# Mutational analysis of a minibinder against a bacterial DUF3168 domain-containing protein

The binder covered a surface of the bacterial DUF3168 domain-containing protein where a helix lies alongside β-strands. This surface had a hydrophobic center, with charged side chains at one end and a loop offering backbone hydrogen-bonding groups at the other.

Target sequence: MSIESELLAVLQARCPNVYPTIGPHGAPLPRIVFQHVGGRTLRYVENTSNLRNVLMHVAVWADDPAVAFALIRQVEDDLCAHPVLQVEPQGEPTAGIADGAEAQNVYGATQIFSIYGPRD

Starting sequence of the 72-residue binder: SNLSDEEYDALYPESVAEIDEELRAKGVSKKDRKKMIAAAKKFAAKQKTARERLEILLFVAESEYKRWAARQ

This is the structural model for those sequences.
């Protein structure tokens, strides 16, 4: 059990179209893309043998901005209430911009989460 | 939240004015600001609570600006 597997389970409970790092070209909406973008080293902190911290960038894409915003808020609530993970949102959701031909009528809500959880 | 529905509703027109001023300061023409704000109001009006209407107003205005900025 890992941070990534628990995160994926949370996201998949809210959306069937969840992808790490980058979604397939033309992936259906709504979709969620998550990406590891950092984390704090815990090497020098007492009693961290089973603890890991990651910063996760989560992007929700939809054809309606209210859908994107609601979905990322639901994800935030689920992560913050998670029985195993300790989650700290790193700010409010912000607008994302879809690349290329999808830019028209595709709305993104993005947020970074600091997540503490088990190493394995 | 700690705010009442009346407080959220009172913040809505103030936020519209602040959005317009911020867009103007960023160099967005009056014509384009009107379109962006109209889009934000349109999506906000669909929401059922005063809180959601304010949140969606702000979110869509940000999205419309970023879309416009990317095309300059």
């Amino acid at each position: 059990m890992s941070i990534e597997s628990e995160l994926l389970a949370v996201l998949q409970a809210r959306c069937p179209n969840v992808y790490p790092t980058i979604g397939p070209h033309g992936a259906p909406l709504p979709r969620i893309v998550f990406q590891h973008v950092g984390g704090r080293t815990l090497r020098y902190v007492e009693n961290t043998s089973n603890l890991r911290n990651v910063l996760m960038h989560v992007a929700v894409w939809a054809d309606d901005p209210a859908v994107a915003f609601a979905l990322i808020r639901q994800v935030e609530d689920d992560l913050c209430a998670h029985p195993v993970l300790q989650v700290e949102p790193q700010g409010e959701p912000t607008a994302g911009i879809a690349d290329g031909a999808e830019a028209q009528n595709v709305y993104g809500a993005t947020q970074i989460f600091s997540i503490y959880g088990p190493r394995d | 939240s700690n705010l009442s529905d009346e407080e959220y509703d009172a913040l809505y027109p103030e936020s519209v004015a602040e959005i317009d001023e911020e867009l103007r300061a960023k160099g967005v023409s009056k014509k384009d600001r009107k379109k962006m704000i109209a889009a934000a109001k349109k999506f906000a009006a669909k929401q059922k609570t005063a809180r959601e209407r304010l949140e969606i107003l702000l979110f869509v205005a940000e999205s419309e600006y970023k879309r416009w900025a990317a095309r300059q």

All structures and outcomes described here are computational predictions, and none was checked by experiment.

Binder helix 3 supplied most of the starting interface. Its Phe59 lay among target Pro65, Phe69, Ala95 and Ala109, while Ile56, Val60 and, from helix 2, Phe43 made neighboring nonpolar contacts. Binder Glu55, Glu62, Lys66 and Arg67 formed polar interactions around them. Each round mutated the working design, meaning the best design up to that point.

## Round 1: R67E

The R67E mutation in helix 3 was predicted to bind worse and was discarded. Arg67 had rested against target Tyr107 and hydrogen-bonded to the backbone of target Ala103, whereas the variant could not be placed reliably. Glutamate is shorter and cannot donate a hydrogen bond to a backbone carbonyl, which probably cost the binder its link to the loop.

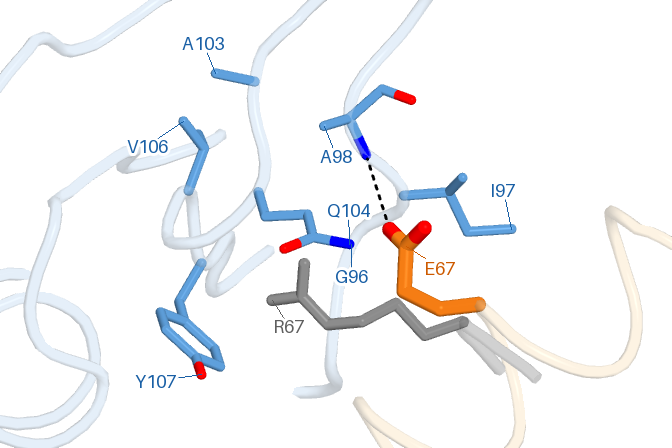
R67E near target Ala103, Gln104 and Tyr107, with the old side chain in gray, the new one in orange and target residues in blue. These views use one predicted model apiece and draw its polar contacts as dashes; the text goes by what most predictions agree on, which may be fewer bonds.

## Round 2: E55K

With E55K, predicted binding was reduced, and the starting design was kept. Binder Glu55 had touched target Phe69 and formed a salt bridge with target Arg73. Reversing the charge may have introduced repulsion in this background, although no dependable pose was available to show it.

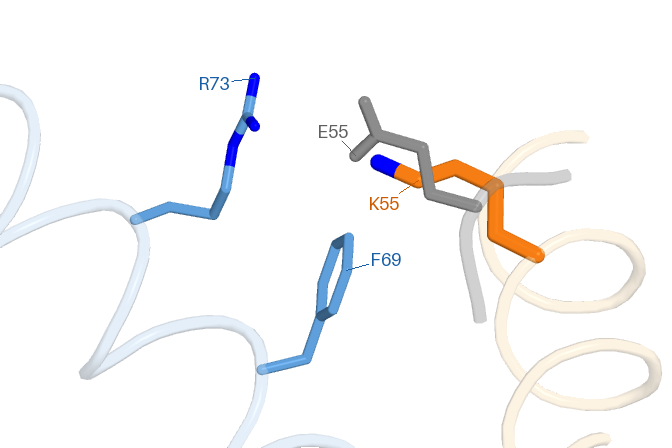
E55K beside target Phe69 and Arg73.

## Round 3: F59K

F59K was computed to be unfavorable and was dropped. The binder's aromatic ring had occupied the hydrophobic patch between the target's helix and strands, and without it the binding mode became uncertain. Lysine would likely pay a penalty for burying its charge there.

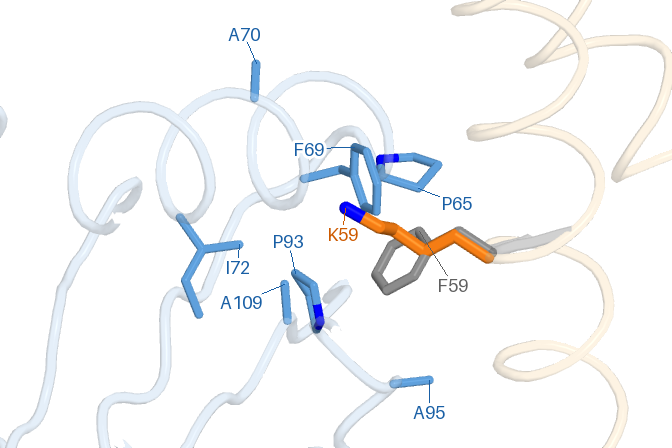
F59K laid onto the earlier design's pose, among target Pro65, Phe69, Ala95 and Ala109.

## Round 4: E55K and R67M

Combining E55K with R67M greatly reduced predicted binding, so neither was adopted. The pair removed the side chains that had bonded to target Arg73 and Ala103, and no reliable complex emerged. The loss exceeded that of E55K alone, suggesting an added cost from methionine, which lacks arginine's hydrogen-bond donors.

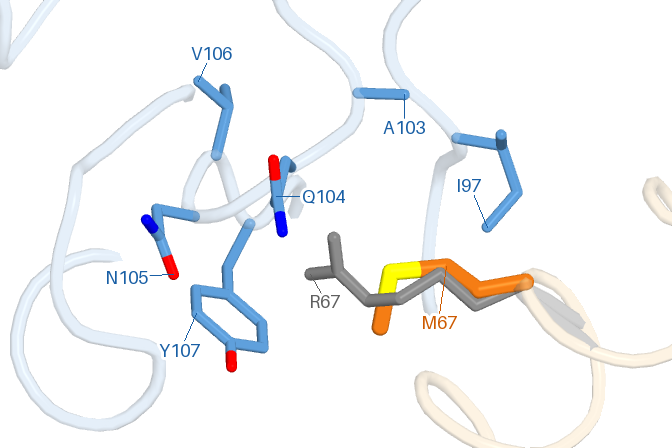
R67M overlaid on the earlier design's pose, near target Ala103, Gln104 and Tyr107.

## Round 5: K66R

The K66R variant was predicted to bind worse and was set aside. Lys66, in binder helix 3, had lain against target Ala95 and Ile97 and hydrogen-bonded to the Ala95 backbone. Arginine preserved the charge but left the binder's placement uncertain, so its broader tip may fit this strand less well.

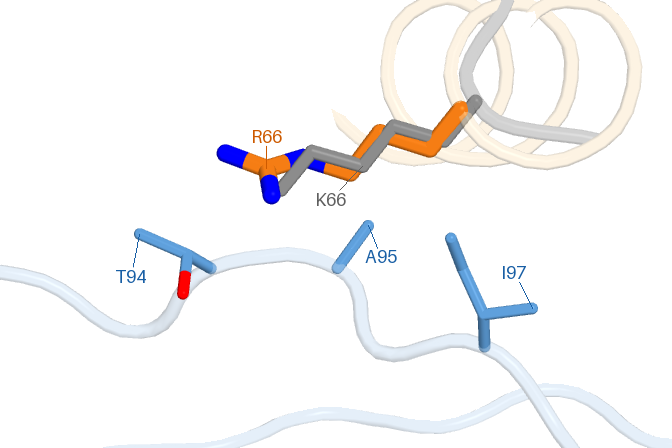
K66R next to target Thr94, Ala95 and Ile97.

## Round 6: V60Q

V60Q was computed to be strongly unfavorable, leaving the working design unchanged. Binder Val60 had made a nonpolar contact with target Pro65. The variant had no trustworthy pose, but a longer, polar side chain is plausibly a poor match for the proline ring at such close range.

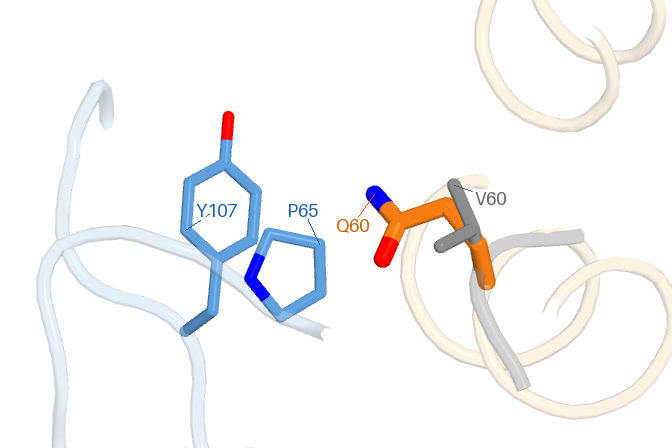
V60Q near target Pro65 and Tyr107.

## Round 7: F43A and I56T

Together, F43A and I56T improved predicted binding, and this variant became the working design. Binder Phe43 had leaned on target Pro65 and Tyr107, whereas Ala43 only grazed target Ala66. Binder Thr56 kept just a trace of isoleucine's contacts with target Ala66 and Phe69.

Elsewhere, binder Phe59 gained contact with target Thr94, and binder Val60 with target Ala66. The smaller side chains may have let helix 3 settle differently on the surface, but the effect could not be assigned to either mutation alone.

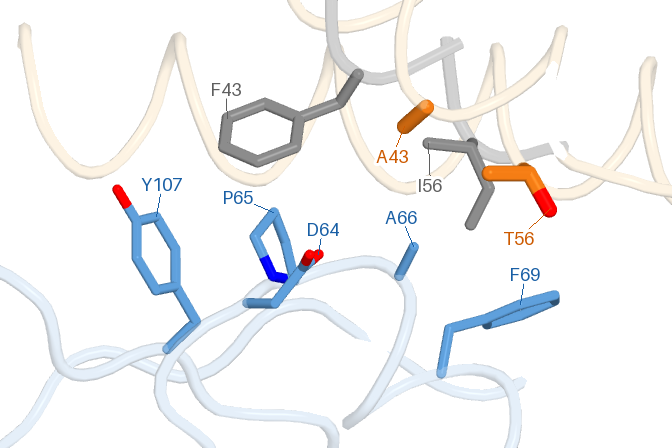
F43A and I56T with target Pro65, Ala66, Phe69 and Tyr107.

## Round 8: E55K

Applied to the new working design, E55K was predicted to bind worse and was not retained. Binder Glu55 had paired with target Arg73 while lying near the like charge of target Glu92. Lys55 reversed this arrangement, bridging to Glu92 and lying near Arg73, while still touching target Phe69. Binder Glu52 took over the salt bridge to Arg73. These contacts did not explain the loss.

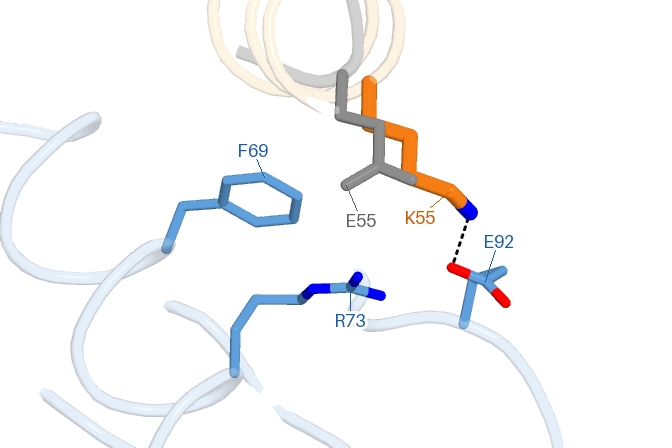
E55K with target Phe69, Arg73 and Glu92.

## Round 9: E64Y

E64Y, in helix 3, was computed to be favorable and was carried forward. Binder Glu64 had only brushed target Tyr107, but Tyr64 settled against both target Pro65 and Tyr107, and binder Ser63 also gained contact with Pro65. An aromatic ring probably suited this nonpolar surface better than a carboxylate did. It covered the same target residues that binder Phe43 had once contacted.

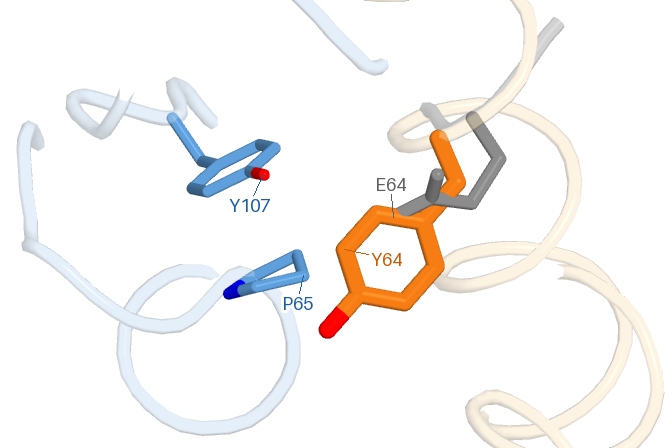
E64Y beside target Pro65 and Tyr107.

## Round 10: F59I and R67W

Predicted binding was sharply reduced by F59I with R67W, and the pair was rejected. In the working design, Phe59 contacted target Phe69, Pro93, Thr94, Ala95 and Ala109. Binder Arg67 lay along target Gln104, Asn105 and Tyr107, hydrogen-bonding to Tyr107 and to the backbone of Ala103 and Gln104.

The variant could not be positioned with confidence. Isoleucine may have covered too little of the patch, and tryptophan may have disrupted the loop's hydrogen bonds to the binder, but the two effects were not separated.

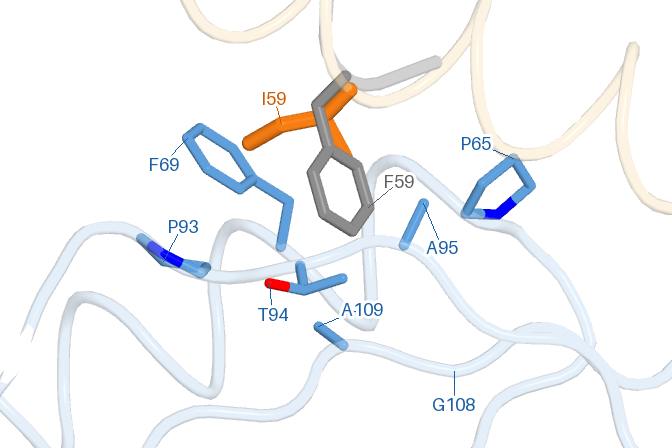
F59I laid onto the earlier design's pose, among target Phe69, Pro93, Thr94, Ala95 and Ala109.

## Round 11: V60M and K66Y

The variant carrying V60M and K66Y was predicted to bind far worse and was discarded. Binder Val60 had fitted against target Pro65 and Ala66, and binder Lys66 had bonded to the backbone of target Ala95. Crowding by the larger side chains or loss of that bond could have been responsible. With both positions changed and the pose uncertain, the cause remained open.

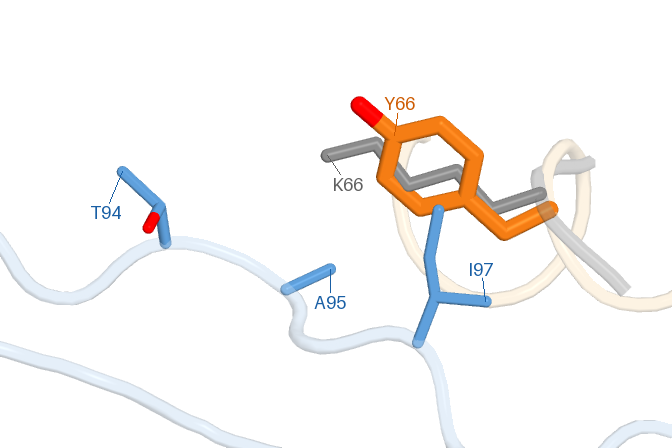
K66Y near target Thr94, Ala95 and Ile97.

## Round 12: Y64I

Y64I reduced predicted binding, so tyrosine stayed. Binder Ile64 made no persistent contact with the target, giving up those with Pro65 and Tyr107, and binder Ser63 also lost target Pro65. Hydrophobicity alone appeared insufficient here, and the reach and flat face of the ring probably mattered.

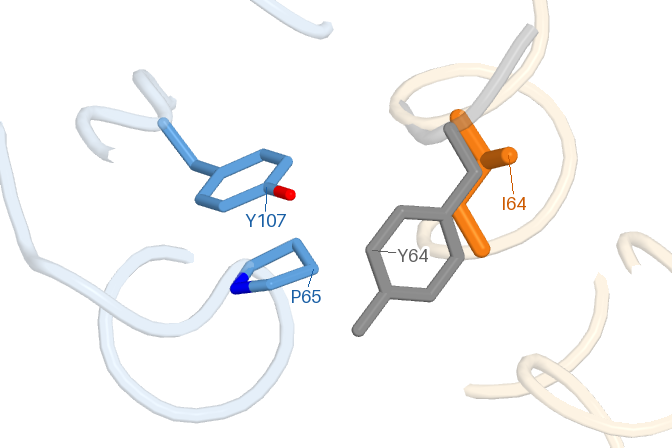
Y64I with target Pro65 and Tyr107.

## Round 13: K66V

The K66V mutation was computed to be unfavorable and was not kept. Binder Val66 still touched target Ile97 but lost both the packing and the backbone hydrogen bond at target Ala95. Taken with K66R, this suggested that the site suits lysine's long, slender chain and compact donor group.

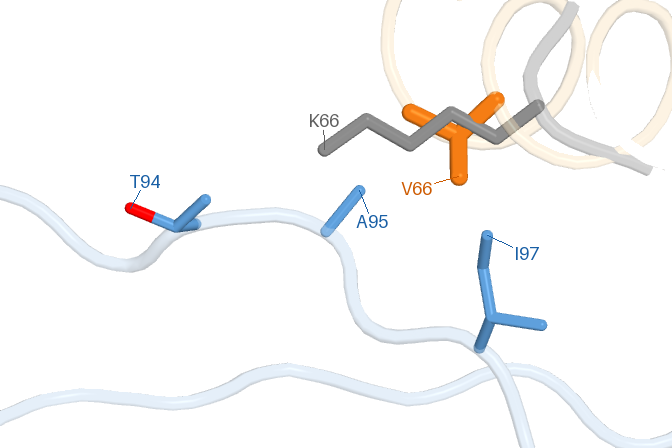
K66V beside target Thr94, Ala95 and Ile97.

## Round 14: E55K

In the design now containing Tyr64, E55K improved predicted binding and joined the working design. As in round 8, the salt bridge from position 55 switched from target Arg73 to Glu92. Lys55 stayed against target Phe69 and near Arg73, which paired with binder Glu52. In addition, binder Thr56 closed onto target Phe69 and binder Arg67 reached target Ile97, while binder Lys66 lost its packing against target Ala95.

The backgrounds of rounds 8 and 14 differed only by E64Y. The tyrosine may have steadied the helix enough for the rearranged charges to help, although the contacts at position 55 did not themselves explain the reversal.

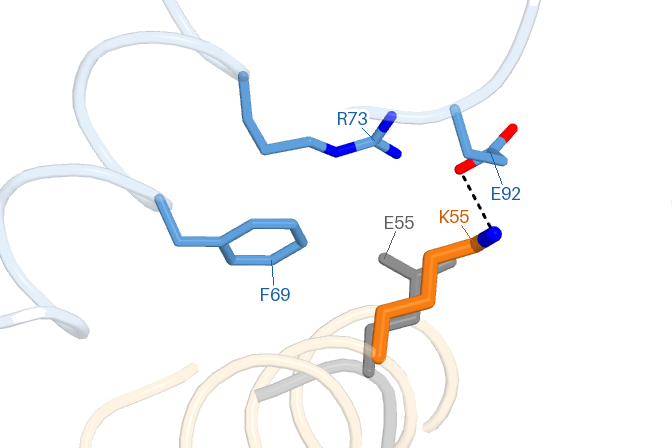
E55K among target Phe69, Arg73 and Glu92.

## Round 15: F59H

F59H was predicted to bind much worse, and phenylalanine was retained. Binder Phe59 had spanned target Phe69, Pro93, Thr94, Ala95 and Ala109, whereas the variant had no well-defined placement. Histidine is aromatic but smaller and more polar, so the patch appeared to require a large nonpolar surface, consistent with the other substitutions here.

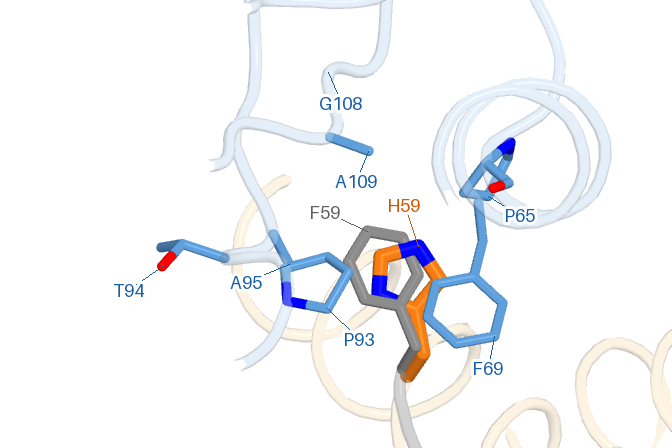
F59H overlaid on the earlier design's pose, with target Phe69, Pro93, Thr94, Ala95 and Ala109.

## Round 16: K55S

With K55S, predicted binding was reduced, and lysine remained. Binder Ser55 still touched target Phe69, and binder Lys66 regained its packing against target Ala95. Serine removed the like-charge contact with target Arg73 but also the salt bridge to target Glu92, which apparently mattered more.

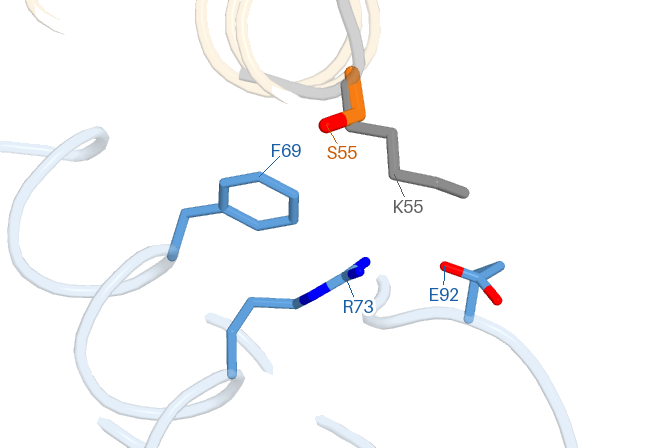
K55S near target Phe69, Arg73 and Glu92.

## The design with F43A, E55K, I56T and E64Y

The best design overall arose in round 14. It was predicted to bind far better than the starting design, and its interface was modeled with confidence.

Final sequence: SNLSDEEYDALYPESVAEIDEELRAKGVSKKDRKKMIAAAKKAAAKQKTARERLKTLLFVAESYYKRWAARQ

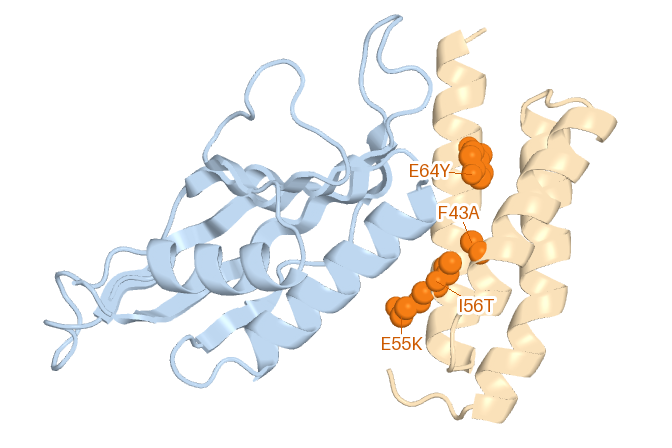
The whole final complex, with the target in pale blue, the binder in pale orange and the side chains changed by F43A, E55K, I56T and E64Y as orange spheres.

## What the target wants from a binder

The predictions favored a helix with a nonpolar center. Binder Phe59 filled the patch around target Phe69 and Ala95, compact Val60 met target Pro65 and Ala66, and aromatic Tyr64 covered target Pro65 and Tyr107. Smaller residues at binder positions 43 and 56 were favored as a pair.

Beside this center, the models favored long hydrogen-bond donors directed at the target's backbone. In the final design, binder Lys66 bonded to target Ala95, binder Arg67 to target Ala98, Ala103, Gln104 and Val106, and binder Arg71, which was never varied, to target Gln104. At the charged end, binder Lys55 and Glu52 paired with target Glu92 and Arg73, respectively, an arrangement favored only once Tyr64 was present.

The predictions argued against charged, polar or smaller residues at binder position 59, a longer polar residue at 60, a short branched one at 64, and the tested replacements of Lys66 and Arg67, including one that preserved the charge.